User: The target is a cupin domain from Enterobacteriaceae: MGGATVTFEPGARTAWHTIRWVRRLIVTQGRGWLQEWGKEAQALNQGDIAWIPPGVKHWHGASSDTAMVHIAIAEAENGSRSPGWKK
The starting design is an 83-residue minibinder: DNGNAFEDILDKVLELQMTHPGKSIYELAALVEKILKEEKKKNKGVPLTASAEIIEEGGVPKIRINITVDGHPFTITITAPAQ

The predicted pose of the binder on its target:
Amino acid sequence: MGGATVTFEPGARTAWHTIRWVRRLIVTQGRGWLQEWGKEAQALNQGDIAWIPPGVKHWHGASSDTAMVHIAIAEAENGSRSPGWKK
Amino acid sequence: DNGNAFEDILDKVLELQMTHPGKSIYELAALVEKILKEEKKKNKGVPLTASAEIIEEGGVPKIRINITVDGHPFTITITAPAQ
Repeated sequence: MGGATVTFEPGARTAWHTIRWVRRLIVTQGRGWLQEWGKEAQALNQGDIAWIPPGVKHWHGASSDTAMVHIAIAEAENGSRSPGWKK
Repeated sequence: DNGNAFEDILDKVLELQMTHPGKSIYELAALVEKILKEEKKKNKGVPLTASAEIIEEGGVPKIRINITVDGHPFTITITAPAQ
């Protein structure tokens, strides 16, 4: 299991992308947005947890008026070997 | 794609922690620099800056990675695995 602390300066955001590993984002400071392709953007606030499955196109980032800090946790393949949740 | 340099770096850095147990902060920093060099080399057309530095927070050595992609600043901070 890998982990990092990530800081987005106000207005910073990723491009639309997919990831190869399940990723959990835990917002520790500030506010931001997460949007999955084809859906409305959802707010991320301190204490929120977002779960991003592999292969889902998304972006995320800080709001325009505040930075956002989150912990990123990537899980080893053990927990994502079977996509049994999406049946 | 080129616009995902930050995410590609984050993926590789997280994977680095999972695959290199027992490395010192200096060894990990060297591996991080290699990742950043490769990302800059394959980057096309999108402005990218990326650098890594060893810092200490609360007595814990960490690697801080400062990135901008197309004017958007990002910071990633990791620590060496204890194992």
Where do they meet?

Reply: The binder's first helix lies against target Val6, Phe8, Thr14, Arg23 and Ala74, while its third strand pairs with the target backbone at Thr5 and Thr7. Every structure and effect on binding here is computed rather than measured. Each variant mutates the baseline, the best binder design so far.

User: Is binding lower or higher after Asn4→Lys + Glu7→Lys?

Reply: Lower, by prediction, so both are dropped. Position 4 stays on the fringe, and Lys7 rests against target Thr14 and His17 as the glutamate does. Added positive charge may be unwelcome near target Arg23.

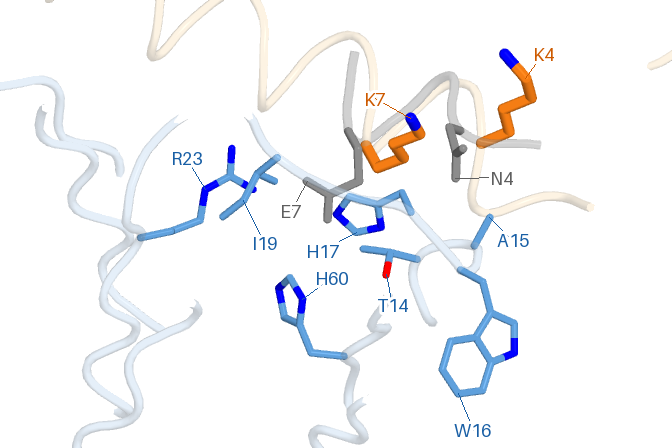
Asn4→Lys + Glu7→Lys near target Thr14, Ala15 and His17, with old side chains gray, new ones orange and target residues blue. The close-ups each come from a single predicted structure, whose polar contacts are dashed; the text counts only contacts that most of the models share.

User: Evaluate Asp11→Pro + Leu14→Glu + Met18→Asn: better binder, worse binder, or equivalent?

Reply: A worse predicted binder, so the baseline stands. Position 11 loses its salt bridge to target Arg23, position 14 its packing against target Gly2, Gly3 and Ala74, and Asn18 only grazes target Met1. Proline may strain the helix, and polar side chains probably cover this surface poorly.

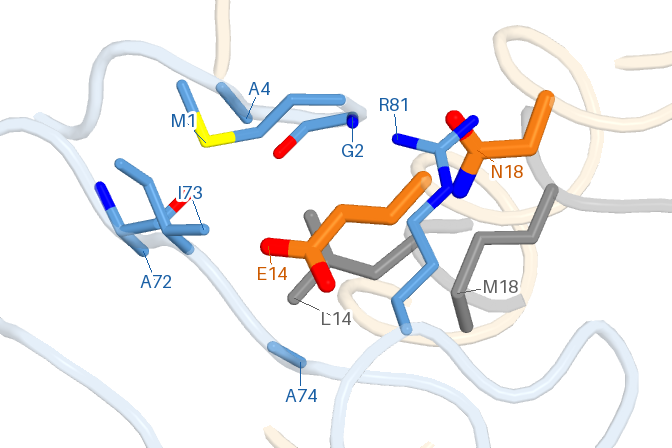
Leu14→Glu + Met18→Asn near target Met1, Gly2 and Ala74.

User: Suppose Pro73→Lys is introduced. What happens to binding?

Reply: It is predicted to improve, and Lys73 joins the baseline. Both residues touch target Glu9 from the third strand, but lysine adds a backbone hydrogen bond to it. Proline lacks an amide hydrogen, so better strand pairing is the likely cause. Binder Asn2 also gains a bond to target Thr18's backbone.

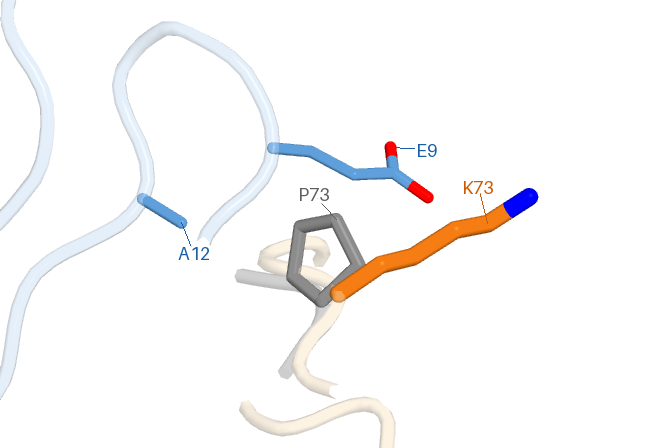
Pro73→Lys near target Glu9 and Ala12.

User: Is binding lower or higher after Lys73→Arg + Phe74→Asn?

Reply: Lower in the prediction, and neither is kept. Arg73 retains the backbone bond and adds a salt bridge to target Glu9. However, Phe74 spans target Phe8, Ala12 and Arg13, whereas Asn74 reaches only Phe8, and binder Asn2 loses its bond. Removing the ring may outweigh the new charge pair.

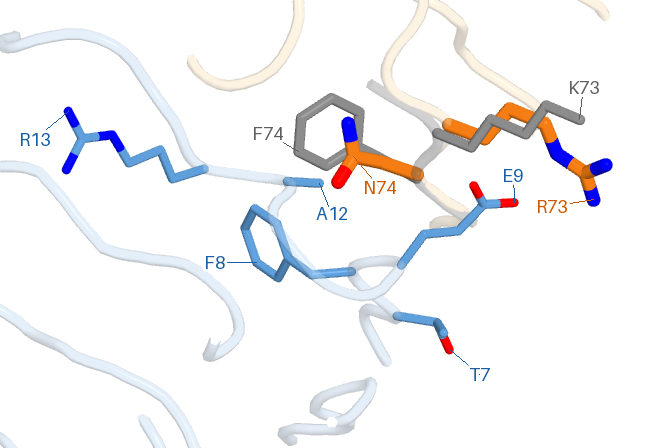
Lys73→Arg + Phe74→Asn near target Phe8, Glu9 and Arg13.

User: Evaluate Asn4→Asp + Asn66→Arg + His72→Asn: better, worse, or equivalent?

Reply: Better, as modelled, and all three carry forward. Previously peripheral, loop position 4 settles against target Thr14, Ala15 and His17, hydrogen-bonding to Ala15's backbone. Asn72 keeps the contact with target Ala12 and adds a bond to target Arg13's backbone, while Arg66 makes no lasting contact. Binder Asn2 and Glu7 gain bonds to target Thr18 and His60, respectively. No single mutation can take the credit.

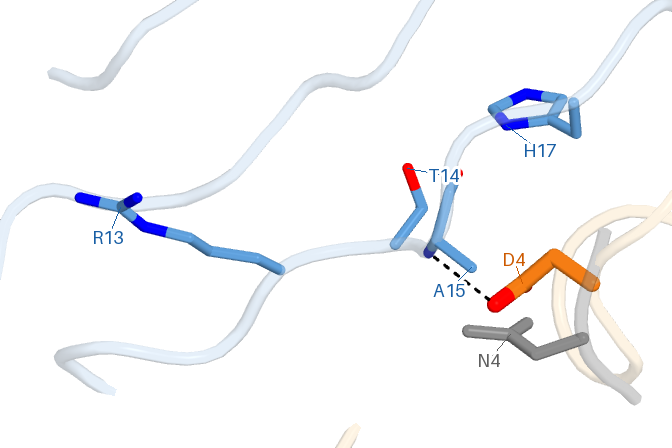
Asn4→Asp near target Thr14, Ala15 and His17.

User: Suppose Asp4→Asn + Met18→Leu + Asn72→Ile go in. What happens?

Reply: Predicted binding weakens, so the baseline stays. Position 4 lets go of the target, and Ile72's side chain cannot bond to target Arg13. Leu18 keeps target Ala74 and Glu75 but loses Met1 and Trp21. Binder Asn2's bonds also disappear.

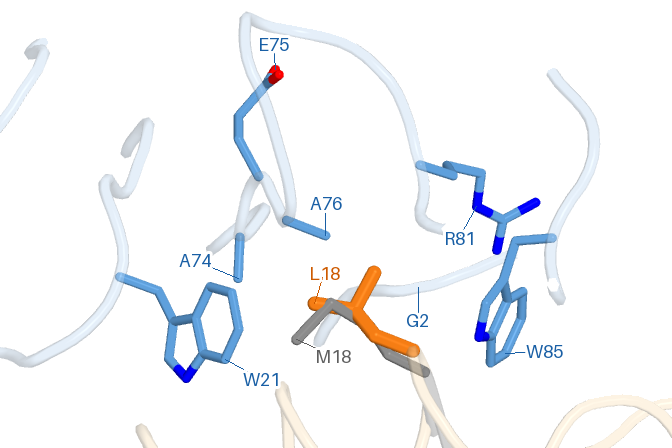
Met18→Leu near target Trp21, Ala74 and Glu75.

User: Is binding lower or higher after Asp4→Glu + Leu10→Gln?

Reply: Computed binding is lower, and both are dropped. Glu4 merely brushes target Ala15, and binder Asn2's bonds go too, suggesting glutamate is too long for this loop. On the helix, Gln10 gains a hydrogen bond to target Arg23 but gives up leucine's nonpolar contact with target Val6.

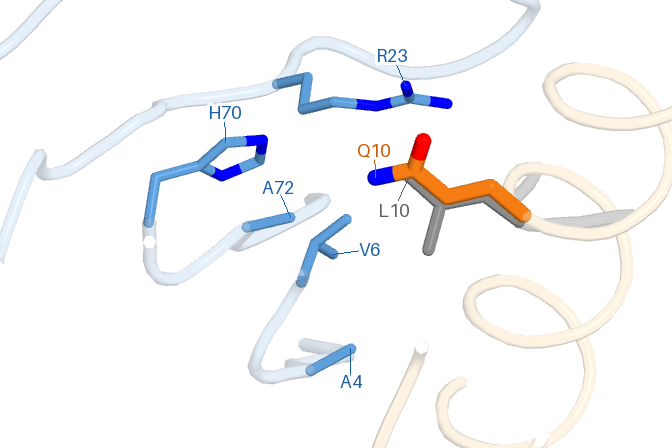
Leu10→Gln near target Val6 and Arg23.

User: Evaluate Glu7→Tyr + Glu15→Tyr + Thr75→Trp: better, worse, or equivalent?

Reply: Worse, by prediction, so none is kept. Tyr7 touches more of the target, and Trp75 adds a hydrogen bond to target Glu9. But positions 7 and 15 lose their respective salt bridges to target Arg23 and Arg20, and binder Asn2 releases target Thr18. Extra bulk apparently fails to compensate.

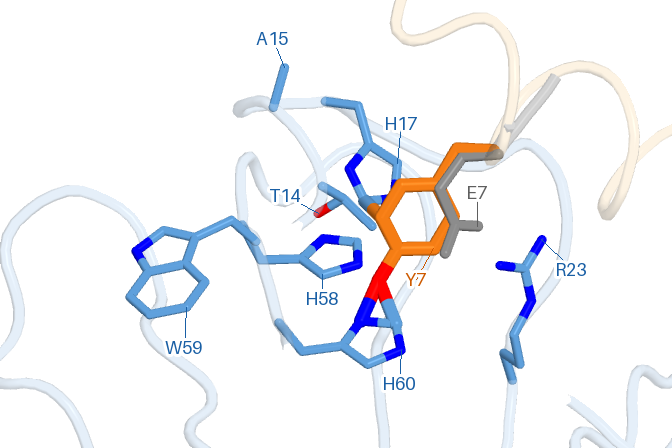
Glu7→Tyr near target His17, Arg23 and His60.

User: Suppose the binder takes Asp4→Asn + Phe74→Gly + Ala82→Ser. What happens?

Reply: Binding is expected to weaken, leaving the baseline unchanged. Asn4 touches only target Ala15, without aspartate's hydrogen bond. Gly74 has no side chain to lay against target Phe8 and Arg13. Position 82 stays out of contact, so the other two are likelier causes.

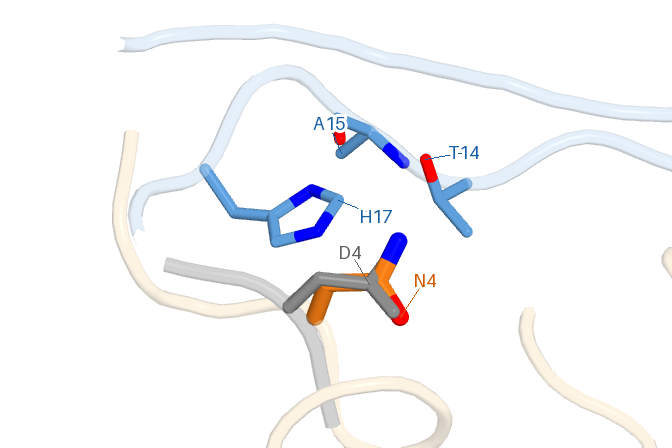
Asp4→Asn near target Thr14, Ala15 and His17.

User: Is binding lower or higher after Glu7→Tyr + Glu15→Leu + Lys73→Arg?

Reply: Lower, as modelled, so the variant is set aside. Arg73 preserves lysine's contacts, and Tyr7 bonds to target His58 and His60. Yet both glutamates' salt bridges vanish, as do the links from binder Asp11 to target Arg20 and from binder Asn2 to target Thr18. These polar losses may explain it.

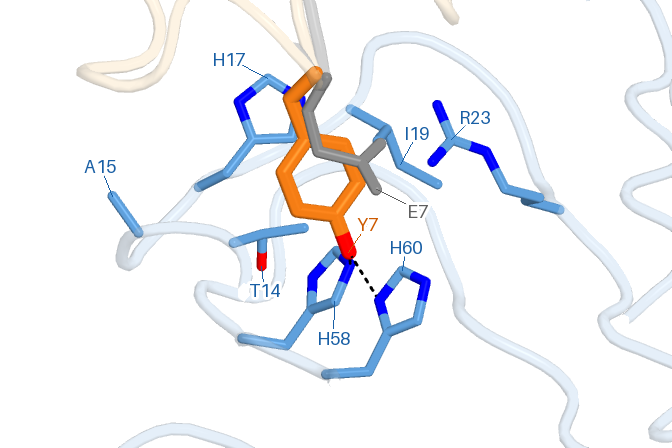
Glu7→Tyr near target Arg23, His58 and His60.

User: Evaluate Phe6→Trp + Glu7→Phe + Leu14→Arg: better, worse, or equivalent?

Reply: A far worse predicted binder, and nothing carries forward. Trp6 keeps the same partners, but Phe7 loses glutamate's hydrogen bonds and salt bridge. Arg14 bonds to target Ile73's backbone, yet sheds much of leucine's packing and puts positive charge beside target Arg23, where repulsion is likely.

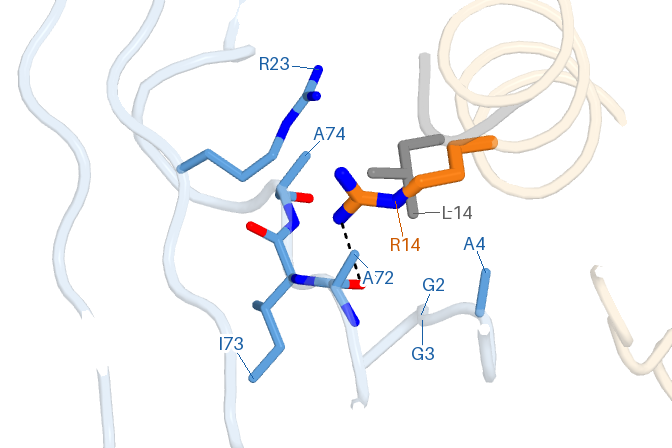
Leu14→Arg near target Arg23, Ile73 and Ala74.

User: Suppose Phe74→Tyr is introduced. What happens?

Reply: Little change is predicted, so the baseline keeps Phe74. The ring still lies on target Phe8, and packing against target Arg13 gives way to a hydrogen bond with its backbone, apparently an even trade.

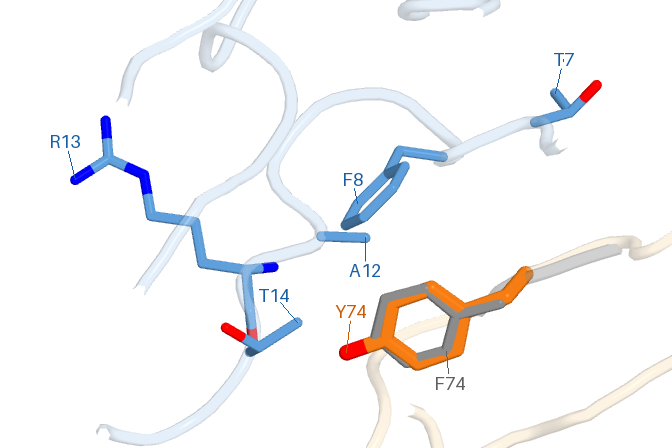
Phe74→Tyr near target Phe8 and Arg13.

User: Is binding lower or higher after Glu7→Gly + Glu15→His?

Reply: Neither; the prediction is essentially the same, and the baseline stands. Both salt bridges go, Gly7 hardly reaches the target, and His15 stays on target Trp21. Binder Asp11 gains contacts with target Ile19 and Arg20's backbone, which may compensate. Losing those bridges alone therefore seems insufficient to explain the Tyr7 variants.

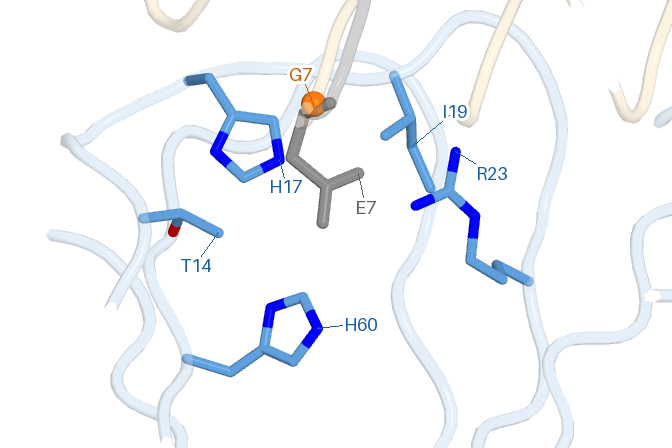
Glu7→Gly near target His17, Arg23 and His60.

User: Evaluate Glu7→Gln + Asp11→Gln + Leu14→Met: better, worse, or equivalent?

Reply: Equivalent in the prediction, so none is adopted. Hydrogen bonds from Gln7 to target Arg23 and from Gln11 to target Arg20's backbone replace salt bridges, while Met14 covers much the same patch as leucine. Neutral polar side chains seem acceptable at 7 and 11.

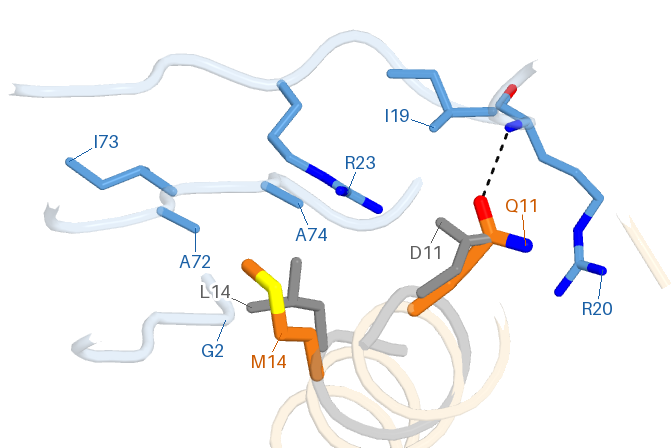
Asp11→Gln + Leu14→Met near target Arg20, Arg23 and Ala74.

User: Suppose Leu14→Phe + Phe74→Tyr go in. What happens?

Reply: Binding is expected to improve, and both enter the baseline. Phe14 keeps leucine's partners and adds target Ala4 and Trp21, although binder Leu10 and Asp11 lose contacts with target Arg23. Tyr74 again bonds to target Arg13's backbone. Since that mutation alone changes little, the broader packing of Phe14 probably drives the gain.

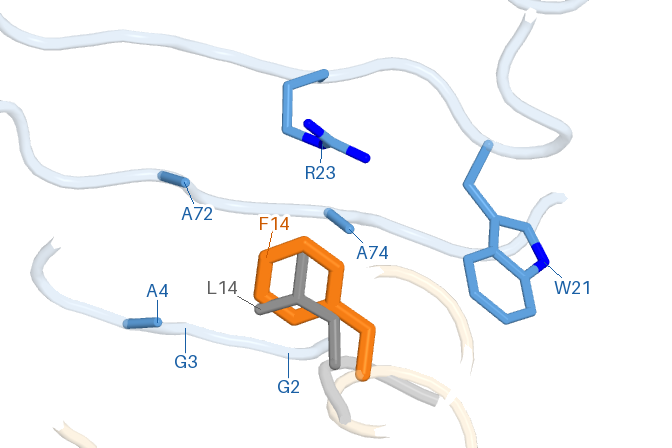
Leu14→Phe near target Ala4, Trp21 and Arg23.

User: Is binding lower or higher after Asp1→Ser + Ala29→Leu + Glu39→Val?

Reply: Higher, as computed, making this the baseline. Position 1 is at the binder's tip, and the others are in its second helix. None holds a target contact before or after, so the contacts do not explain the gain.

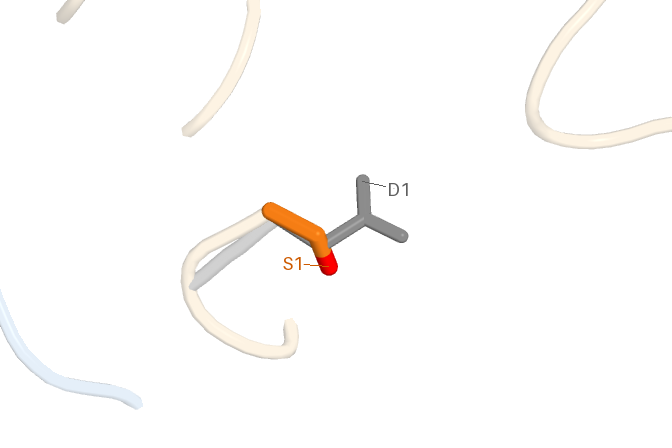
Asp1→Ser, with no target residue near enough to draw.

User: Evaluate Glu15→Asp + Ile76→Thr: better, worse, or equivalent?

Reply: Worse, by prediction, and both are dropped. Asp15 keeps the salt bridge to target Arg20 and adds a bond to target Trp21, while strand position 76 remains marginal. However, binder Phe6 loses target Phe8 and Thr14, and binder Leu10 loses target Val6, suggesting that the helix shifts.

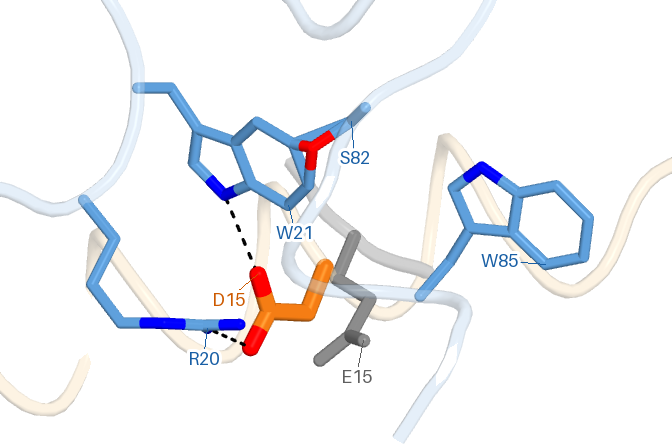
Glu15→Asp near target Arg20 and Trp21.

User: Suppose Gly3→Ser + Met18→Val + Ile76→Tyr are introduced. What happens?

Reply: Predicted binding weakens sharply, so the baseline holds. The shorter Val18 touches target Met1 and Trp85 but loses Trp21, Ala74, Glu75 and Ala76. Position 3 stays peripheral, yet neighbouring Asp4 loses its hold on target Thr14 and Ala15, perhaps because the loop needs glycine's flexibility. Tyr76 gains contact with target Val6, but the three effects cannot be separated.

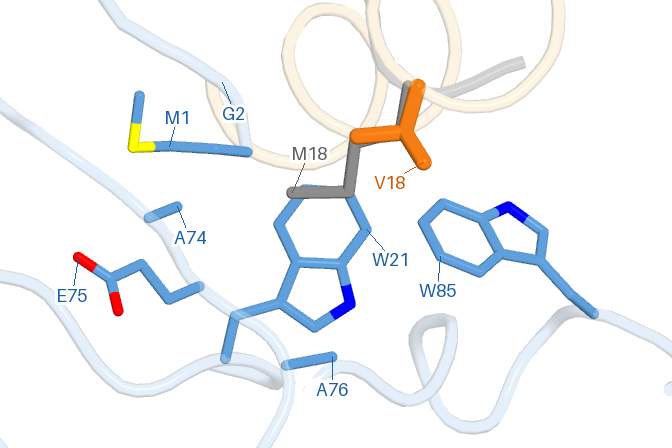
Met18→Val near target Met1, Trp21 and Trp85.

User: Which design comes out best overall?

Reply: The one carrying Asp1→Ser + Asn4→Asp + Leu14→Phe + Ala29→Leu + Glu39→Val + Asn66→Arg + His72→Asn + Pro73→Lys + Phe74→Tyr. It is predicted to bind far better than the start, with a confidently modelled interface.

Its sequence is: SNGDAFEDILDKVFELQMTHPGKSIYELLALVEKILKEVKKKNKGVPLTASAEIIEEGGVPKIRIRITVDGNKYTITITAPAQ

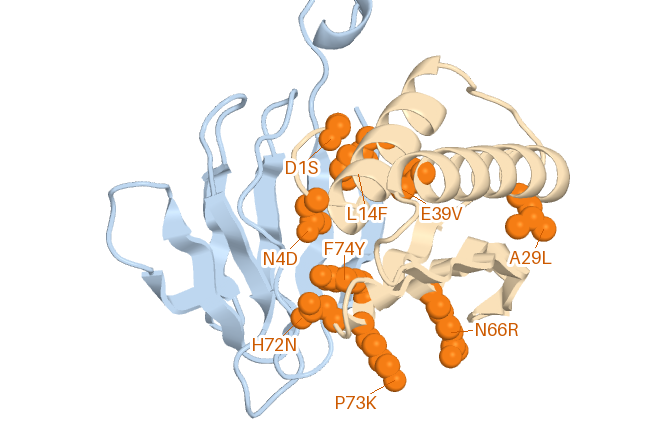
The final complex, with the target pale blue, the binder pale orange and side chains that differ from the start as orange spheres.

User: What does this target want from a binder?

Reply: The predictions favor a binder strand whose backbone pairs at 73, 75 and 77 with target Glu9, Thr7 and Thr5, with no proline at 73. Alongside, they favor an aromatic ring at 74 against target Phe8, and Asn72 bonding to target Arg13.

On the binder helix, they favor hydrophobic Phe6 and Leu10 over target Val6, Phe14 across the target's glycine and alanine patch, and a long Met18 reaching target Trp21. Acidic residues at 7, 11 and 15 suit target Arg20 and Arg23, though some neutral replacements are tolerated. In the binder's opening loop, Asn2 and Asp4 hold the target backbone at Thr18 and Ala15.

They disfavor charge at 14, lysine or aromatic rings at 7, smaller side chains at 18 or 74, and replacing Asp4. Those warnings come from combined mutations, so each is an inference.